Scientist: The target is an HPr family phosphocarrier from Desulfobulbus: MKTCACDLVVGNRRGVHSRVATRLAGIAAEFGVVLSISRADETVDCSSILDVLALALVEGTNLTLRADGDRAEGALQAALVLLTSQDDS

The starting nanobody, numbered sequentially along its chain, is: QVQLVESGGGLVQAGGSLRLSCAASGSISDDYLNGWYRQAPGKQRDFLAVILNPRNTGYADSVKGRFTISRDNAKNTAYLQMNSLKVEDTAVYYCAARDISPTDYQYWGQGTQVTVSS

The predicted pose of the binder on its target:
């Protein structure tokens, strides 16, 4: 079992909107890992698109992303790239 | 093409510190991920740390708090500061660079040996 985490700043100009949240849930499913986002006192499971959207993560928000599973590194890097990209094209 | 050259490996006593460097050359964008990995004899290559910039960094739990990744963009060089080294940290350490463009290419260095003696 592998675990890793990263600190990142949301880079998407529109924040973590519905398309980004959907892609994030897709990464967790594809890699078979538990992905979670933490900001301040809140932690949500990224498999829940609605919980991620409820965080209202805007550009410039600091957060911690944690991945737990055998493919945690791959999931973490894919999610890091997704969340720090300035657009979602 | 991107070429990566690791340096700074060597022999160190347990409890000691080393700083590894990874100099990148070639056609690399301003937006790329640097990563550090290691492979001990008979084991799979393990992820250690990743950086996009100082505010976007990640670590494997096994090294968090002991290892620090950083990058000097002016020198196109990533670093891994390794403190409180243990015998089980003995491995070949590899630098990686991943272009975050649509091509999503990952480049590897040749590796540098780190040996921690008790």
């Amino acid at each position: 079992m592998k675990t890793c985490a990263c600190d990142l700043v949301v880079g998407n100009r529109r924040g973590v909107h519905s398309r980004v949240a959907t892609r994030l849930a897709g990464i967790a499913a594809e890699f078979g890992v538990v992905l979670s986002i933490s900001r301040a006192d809140e932690t949500v499971d990224c498999s829940s698109i609605l919980d991620v959207l409820a965080l209202a993560l805007v550009e410039g928000t600091n957060l911690t992303l944690r991945a737990d599973g055998d493919r945690a590194e791959g999931a973490l890097q894919a999610a890091l790239v997704l969340l720090t990209s300035q657009d979602d094209s | 093409q991107v070429q990566l050259v690791e340096s700074g490996g060597g022999l160190v006593q347990a409890g000691g510190s080393l700083r590894l460097s990874c100099a990148a050359s070639g056609s690399i964008s301003d937006d790329y991920l640097n990563g550090w990995y290691r492979q001990a004899p008979g084991k799979q290559r393990d992820f250690l740390a990743v950086i996009l910039n100082p505010r976007n960094t990640g670590y494997a739990d096994s090294v968090k708090g002991r290892f620090t990744i950083s990058r000097d963009n002016a020198k196109n060089t990533a670093y891994l500061q390794m403190n409180s080294l243990k015998v089980e940290d003995t491995a070949v350490y590899y630098c990686a660079a991943r272009d975050i463009s649509p091509t999503d290419y990952q480049y590897w260095g040749q590796g540098t040996q780190v040996t921690v003696s008790s």

Colleague: All structures here are predictions, and every binding outcome is computed from their interfaces rather than measured.

Scientist: What happens when the binder takes G58Y and R98H together?

Colleague: That mutant is far less likely to bind, by the model, so the starting design stays. G58 in CDR2 only grazes target A5 and C6, while R98 in CDR3 hydrogen-bonds to target Q77. After the swaps, the model cannot place the binder with confidence. Tyrosine may crowd the target, or histidine may be too short to reach Q77, but the pair doesn't separate those possibilities.

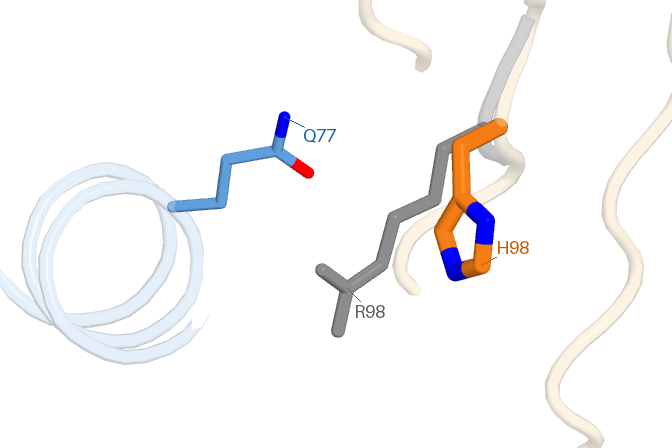
R98H near target Q77, overlaid on the earlier pose, with the old side chain gray, the new one orange and the target's residues blue. The close-ups each come from a single predicted structure, whose polar contacts are dashed; the text goes by what most predictions agree on, which may be fewer bonds.

Scientist: How about G58F with Y59F?

Colleague: The calculation strongly disfavors it, and no reliable pose emerges. Binder Y59, also in CDR2, forms a backbone-to-backbone hydrogen bond with target A5, which phenylalanine could in principle keep. Adding a ring at 58 is the more drastic change and my main suspect, though it isn't tested alone.

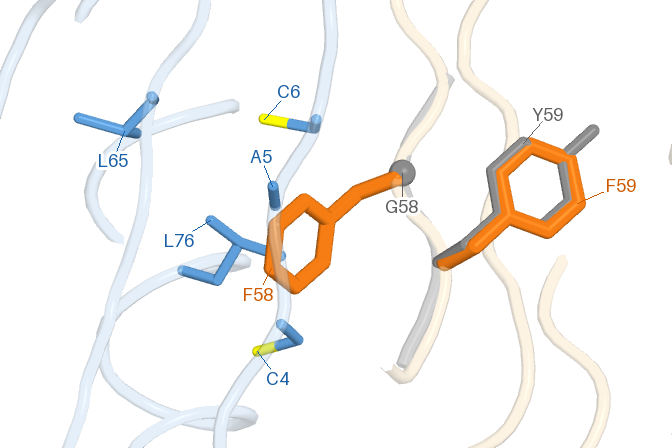
G58F and Y59F on the earlier pose, with target C4, A5, C6, L65 and L76.

Scientist: And T57S combined with Y59E?

Colleague: It is a much poorer predicted binder, with no dependable placement on the target. The backbones of binder T57 and Y59 pair with target D7 and A5, along a strand. Side chains can still matter to such pairing, since threonine and tyrosine suit an extended strand better than serine and glutamate do. Either swap might loosen this stretch of CDR2.

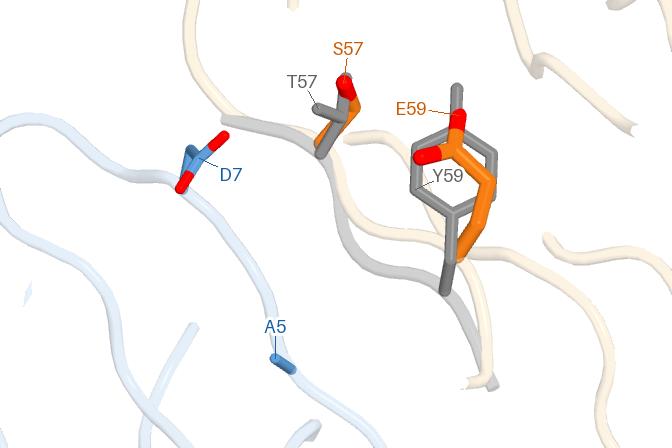
T57S and Y59E superimposed on the earlier pose, beside target A5 and D7.

Scientist: What do R55K and Y59P do?

Colleague: Together they are computed to be very unfavorable. R55 in CDR2 rests against target V9 and hydrogen-bonds to target N62, but the mutant's pose is too uncertain to say what lysine keeps. Proline lacks a backbone NH and restricts the chain, so it could upset the pairing with target A5. That is plausible, but lysine may contribute too.

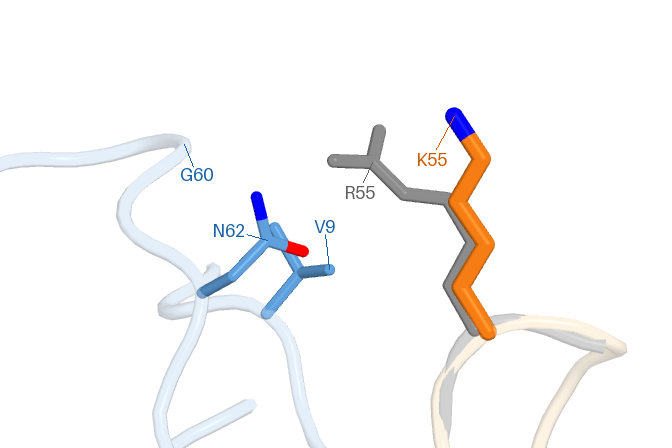
R55K placed on the earlier pose, near target V9, G60 and N62.

Scientist: Suppose the swaps are R55F and G58R.

Colleague: That is expected to be a far weaker binder, and the model settles on no convincing complex. Phenylalanine cannot make the side-chain hydrogen bond to target N62, and arginine puts a long, charged group where glycine sits next to target A5 and C6. Either could be responsible.

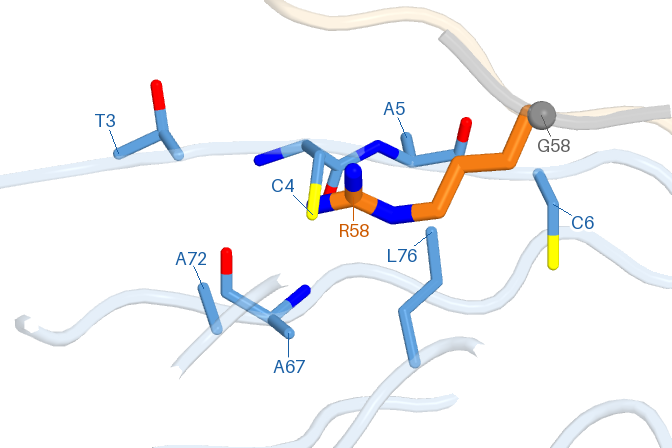
G58R laid onto the earlier pose, among target C4, A5, C6, A67 and L76.

Scientist: What about D31N on its own?

Colleague: The calculation favors it, and it becomes the best design so far. Binder position 31 is in CDR1 and has no consistent contact with the target as either aspartate or asparagine. The swap removes a negative charge while keeping nearly the same shape, but the contacts don't explain the gain.

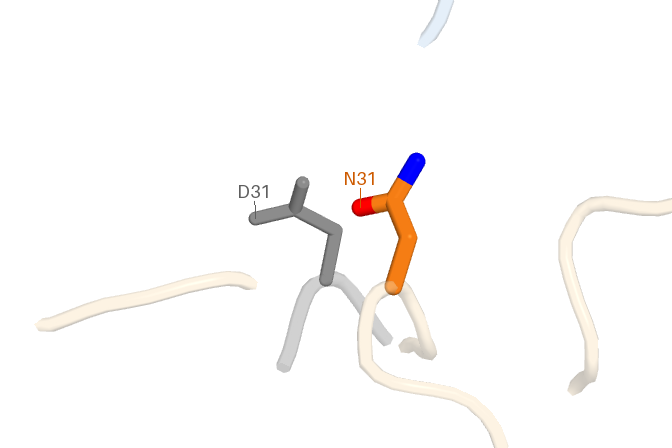
D31N, with no target residue close enough to be drawn.

Scientist: With N31 in place, how does N56M fare?

Colleague: It is much less likely to bind, by the model, and is dropped. N56 in CDR2 lies against target L8, L80 and T84 and hydrogen-bonds to the backbone of target V9. Methionine touches L8, V9 and T84, but loses the hydrogen bond and the L80 contact. Binder L33 and V50 also lose their packing against target Q77. A greasy side chain looks suited to those leucines, yet the wider losses suggest that its length shifts the binder's fit.

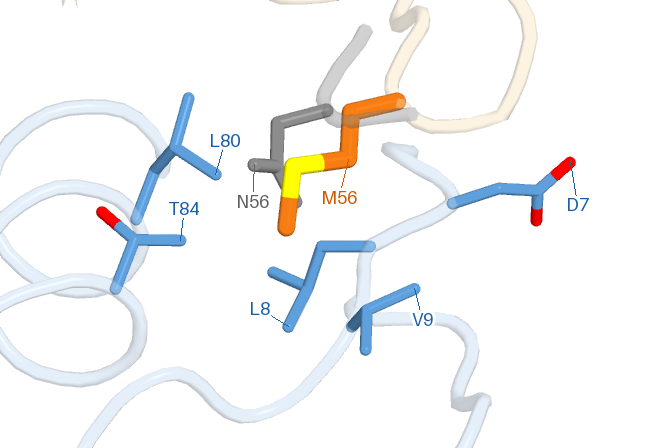
N56M with target D7, L8, V9, L80 and T84.

Scientist: What comes of N34T together with D104S?

Colleague: This mutant is a better predicted binder, so both swaps join N31 in the best design so far. Neither binder position 34 in CDR1 nor 104 in CDR3 touches the target steadily, before or after, and binder N56 actually loses its contact with target L80. An effect on loop shape or charge is possible, but the contacts give no answer, and neither swap can take the credit alone.

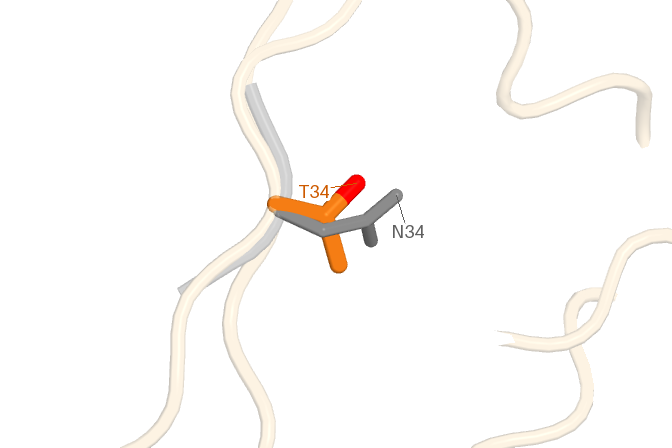
N34T, which has no target residue near enough to show.

Scientist: What does G58E do by itself?

Colleague: It is computed to be highly unfavorable relative to the best design so far. The light touch of glycine on target A5 and C6 gives way to a complex with no trustworthy pose. This time position 58 is the only change. It sits between the binder residues whose backbones pair with the target strand, so I infer that there is little room for a side chain.

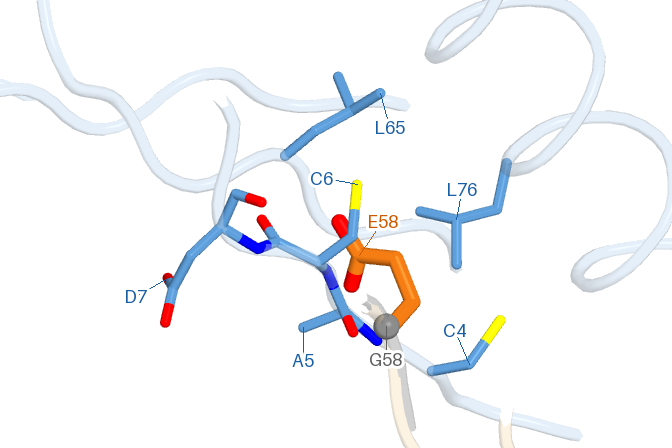
G58E overlaid on the earlier pose, with target C4, A5, C6, D7, L65 and L76.

Scientist: And L33S, in CDR1?

Colleague: The mutant is expected to be a much weaker binder, so leucine stays. In the best design so far, binder L33 packs against V81 on a target helix. With serine, the binder's placement becomes uncertain. A small polar side chain probably cannot cover that hydrophobic valine as leucine does.

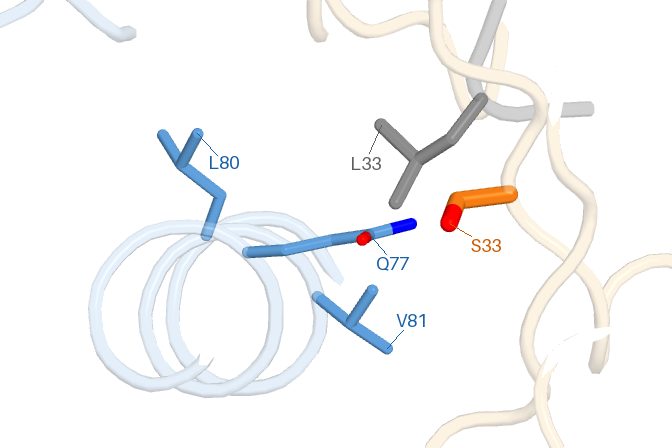
L33S near target Q77, L80 and V81.

Scientist: How does G58P turn out?

Colleague: It is heavily disfavored by the calculation, with no credible pose to replace the one that brings binder G58 close to target A5 and C6. Proline is compact and uncharged, so charge is unlikely to be the whole problem here. It still adds bulk, and it removes the backbone freedom that glycine allows.

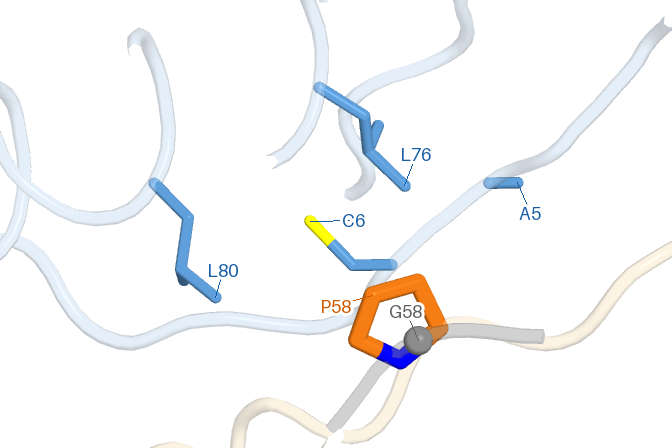
G58P set on the earlier pose, beside target A5, C6, L76 and L80.

Scientist: What is the result of N56S?

Colleague: It is more likely to bind, by the model, and is carried forward in the best design so far. Serine keeps the packing against target L8, while giving up asparagine's contact with target T84 and its hydrogen bond to the backbone of target V9. Lost contacts don't explain a gain, though they show that this hydrogen bond is dispensable. Taken with methionine, the result suggests that a small side chain fits this spot more easily.

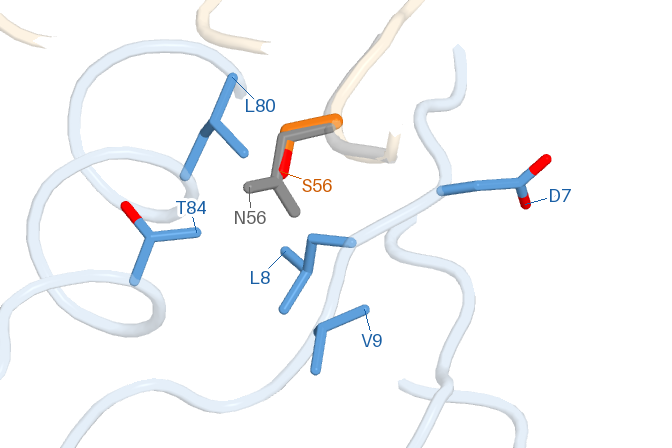
N56S with target D7, L8, V9, L80 and T84.

Scientist: Starting from that design, what about L52T and T57N?

Colleague: The pair makes a far poorer predicted binder and isn't kept. In CDR2, L52 packs against target T84, whereas threonine meets target L80 instead. Binder N57 retains the backbone bond to target D7. Binder V50 even gains contact with L80, and S56 gains a hydrogen bond to the target's V9 backbone. Those additions evidently don't compensate. Losing leucine's reach may be the cost, although asparagine could also suit the strand less well than threonine.

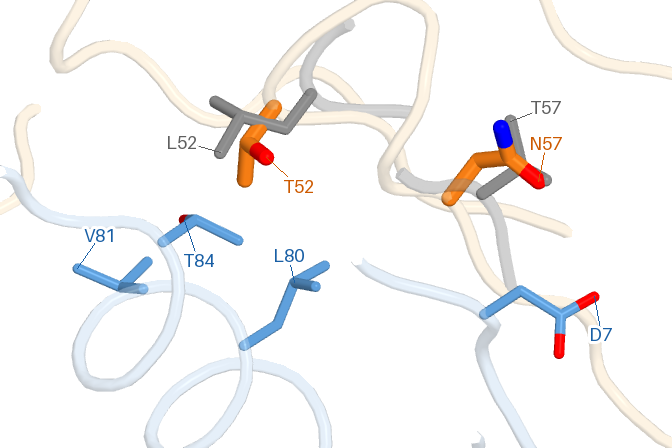
T57N and L52T with target D7, L80, V81 and T84.

Scientist: How does the binder take R98Y?

Colleague: The calculation disfavors it by a wide margin, so arginine remains. Tyrosine still packs against target Q77, but the hydrogen bond that binder R98 makes to it is gone. Arginine's flexible, hydrogen-donating side chain seems to suit this glutamine better than a rigid ring does. The swap also removes a positive charge, which may matter with acidic target E73 nearby.

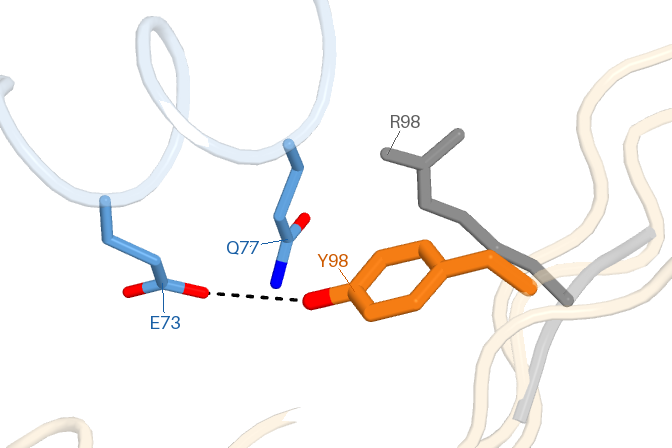
R98Y beside target E73 and Q77.

Scientist: What if the swap is S56W?

Colleague: That mutant is far less likely to bind, by the model, and serine stays. Binder S56 sits against target L8, but tryptophan yields no well-defined complex. Serine is favored over asparagine here, while methionine and tryptophan both fare much worse than the residues they replace. Limited space is the simplest reading.

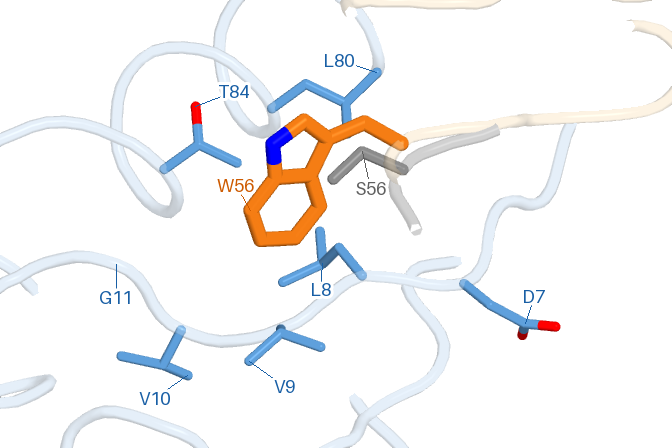
S56W among target L8, V9, V10, G11, L80 and T84.

Scientist: And G58R as a single swap?

Colleague: It is computed to be very unfavorable, and the pose is again unresolved. Arginine is therefore enough to do this without R55F. With negative, positive and proline replacements each disfavored alone, the slight contact of binder G58 with target A5 and C6 probably reflects a close approach that depends on glycine.

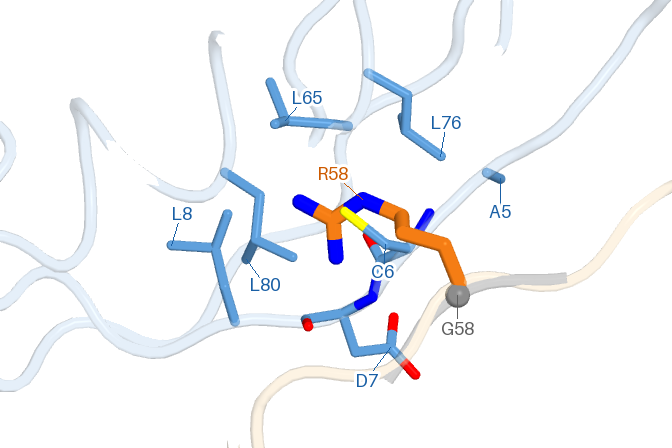
G58R superimposed on the earlier pose, with target A5, C6, D7, L8, L76 and L80.

Scientist: What about L52A with S56N?

Colleague: This is expected to be a much weaker binder than the best design so far. Binder N56 recovers its contact with target T84 and its bond to the V9 backbone, alongside packing on L8. Alanine at 52 loses leucine's packing on T84 and only brushes target L80. Asparagine is already less favored than serine, but the larger drop here suggests that shortening L52 also hurts, in keeping with the L52T mutant.

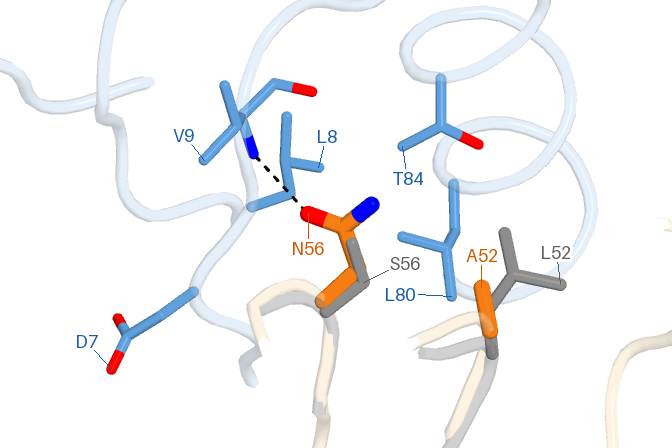
S56N and L52A with target D7, L8, V9, L80 and T84.

Scientist: Which design comes out best overall?

Colleague: The one carrying D31N, N34T, N56S and D104S. It is a far better predicted binder than the start, with a confidently modelled interface, although only position 56 among those swaps steadily touches the target. Its sequence is: QVQLVESGGGLVQAGGSLRLSCAASGSISDNYLTGWYRQAPGKQRDFLAVILNPRSTGYADSVKGRFTISRDNAKNTAYLQMNSLKVEDTAVYYCAARDISPTSYQYWGQGTQVTVSS

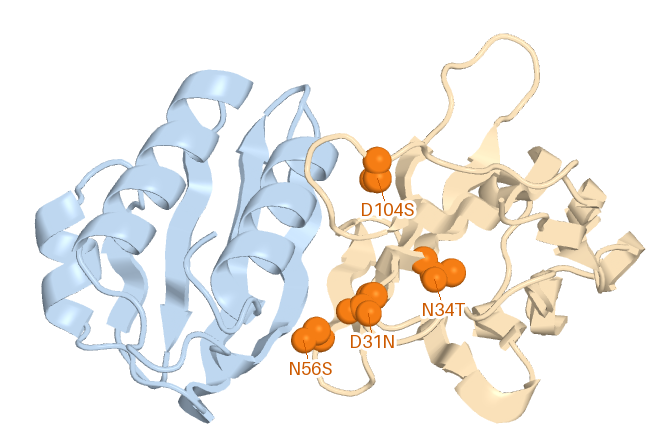
The whole final complex, with the target pale blue, the binder pale orange and the side chains that differ from the start as orange spheres.

Scientist: So what does this target want from a binder?

Colleague: The predictions favor a CDR2 that lies closely along the target's strand. Binder T57 and Y59 pair through their backbones with target D7 and A5, with glycine between them at 58. Small S56 meets target L8, and R55 rests on target V9. Binder D61 extends the contact by bonding to target T3 and forming a salt bridge with target R66.

On the helical side, the predictions favor hydrophobic packing, with binder L33 and I100 on target V81 and binder L52 on target T84, plus a hydrogen bond from binder R98 to target Q77. In the framework, Y37 hydrogen-bonds to target E73 and Q77, and F47 packs on target C4 and E73. Binder Y37, F47, D61 and I100 are never varied, and 52, 55, 57 and 59 change only in pairs, so their individual needs are less certain.

Away from the contacts, the calculation favors N31 and the combination of T34 and S104. It argues against replacing G58, putting bulk at 56, trading L33 for serine or R98 for tyrosine, and probably against shortening L52.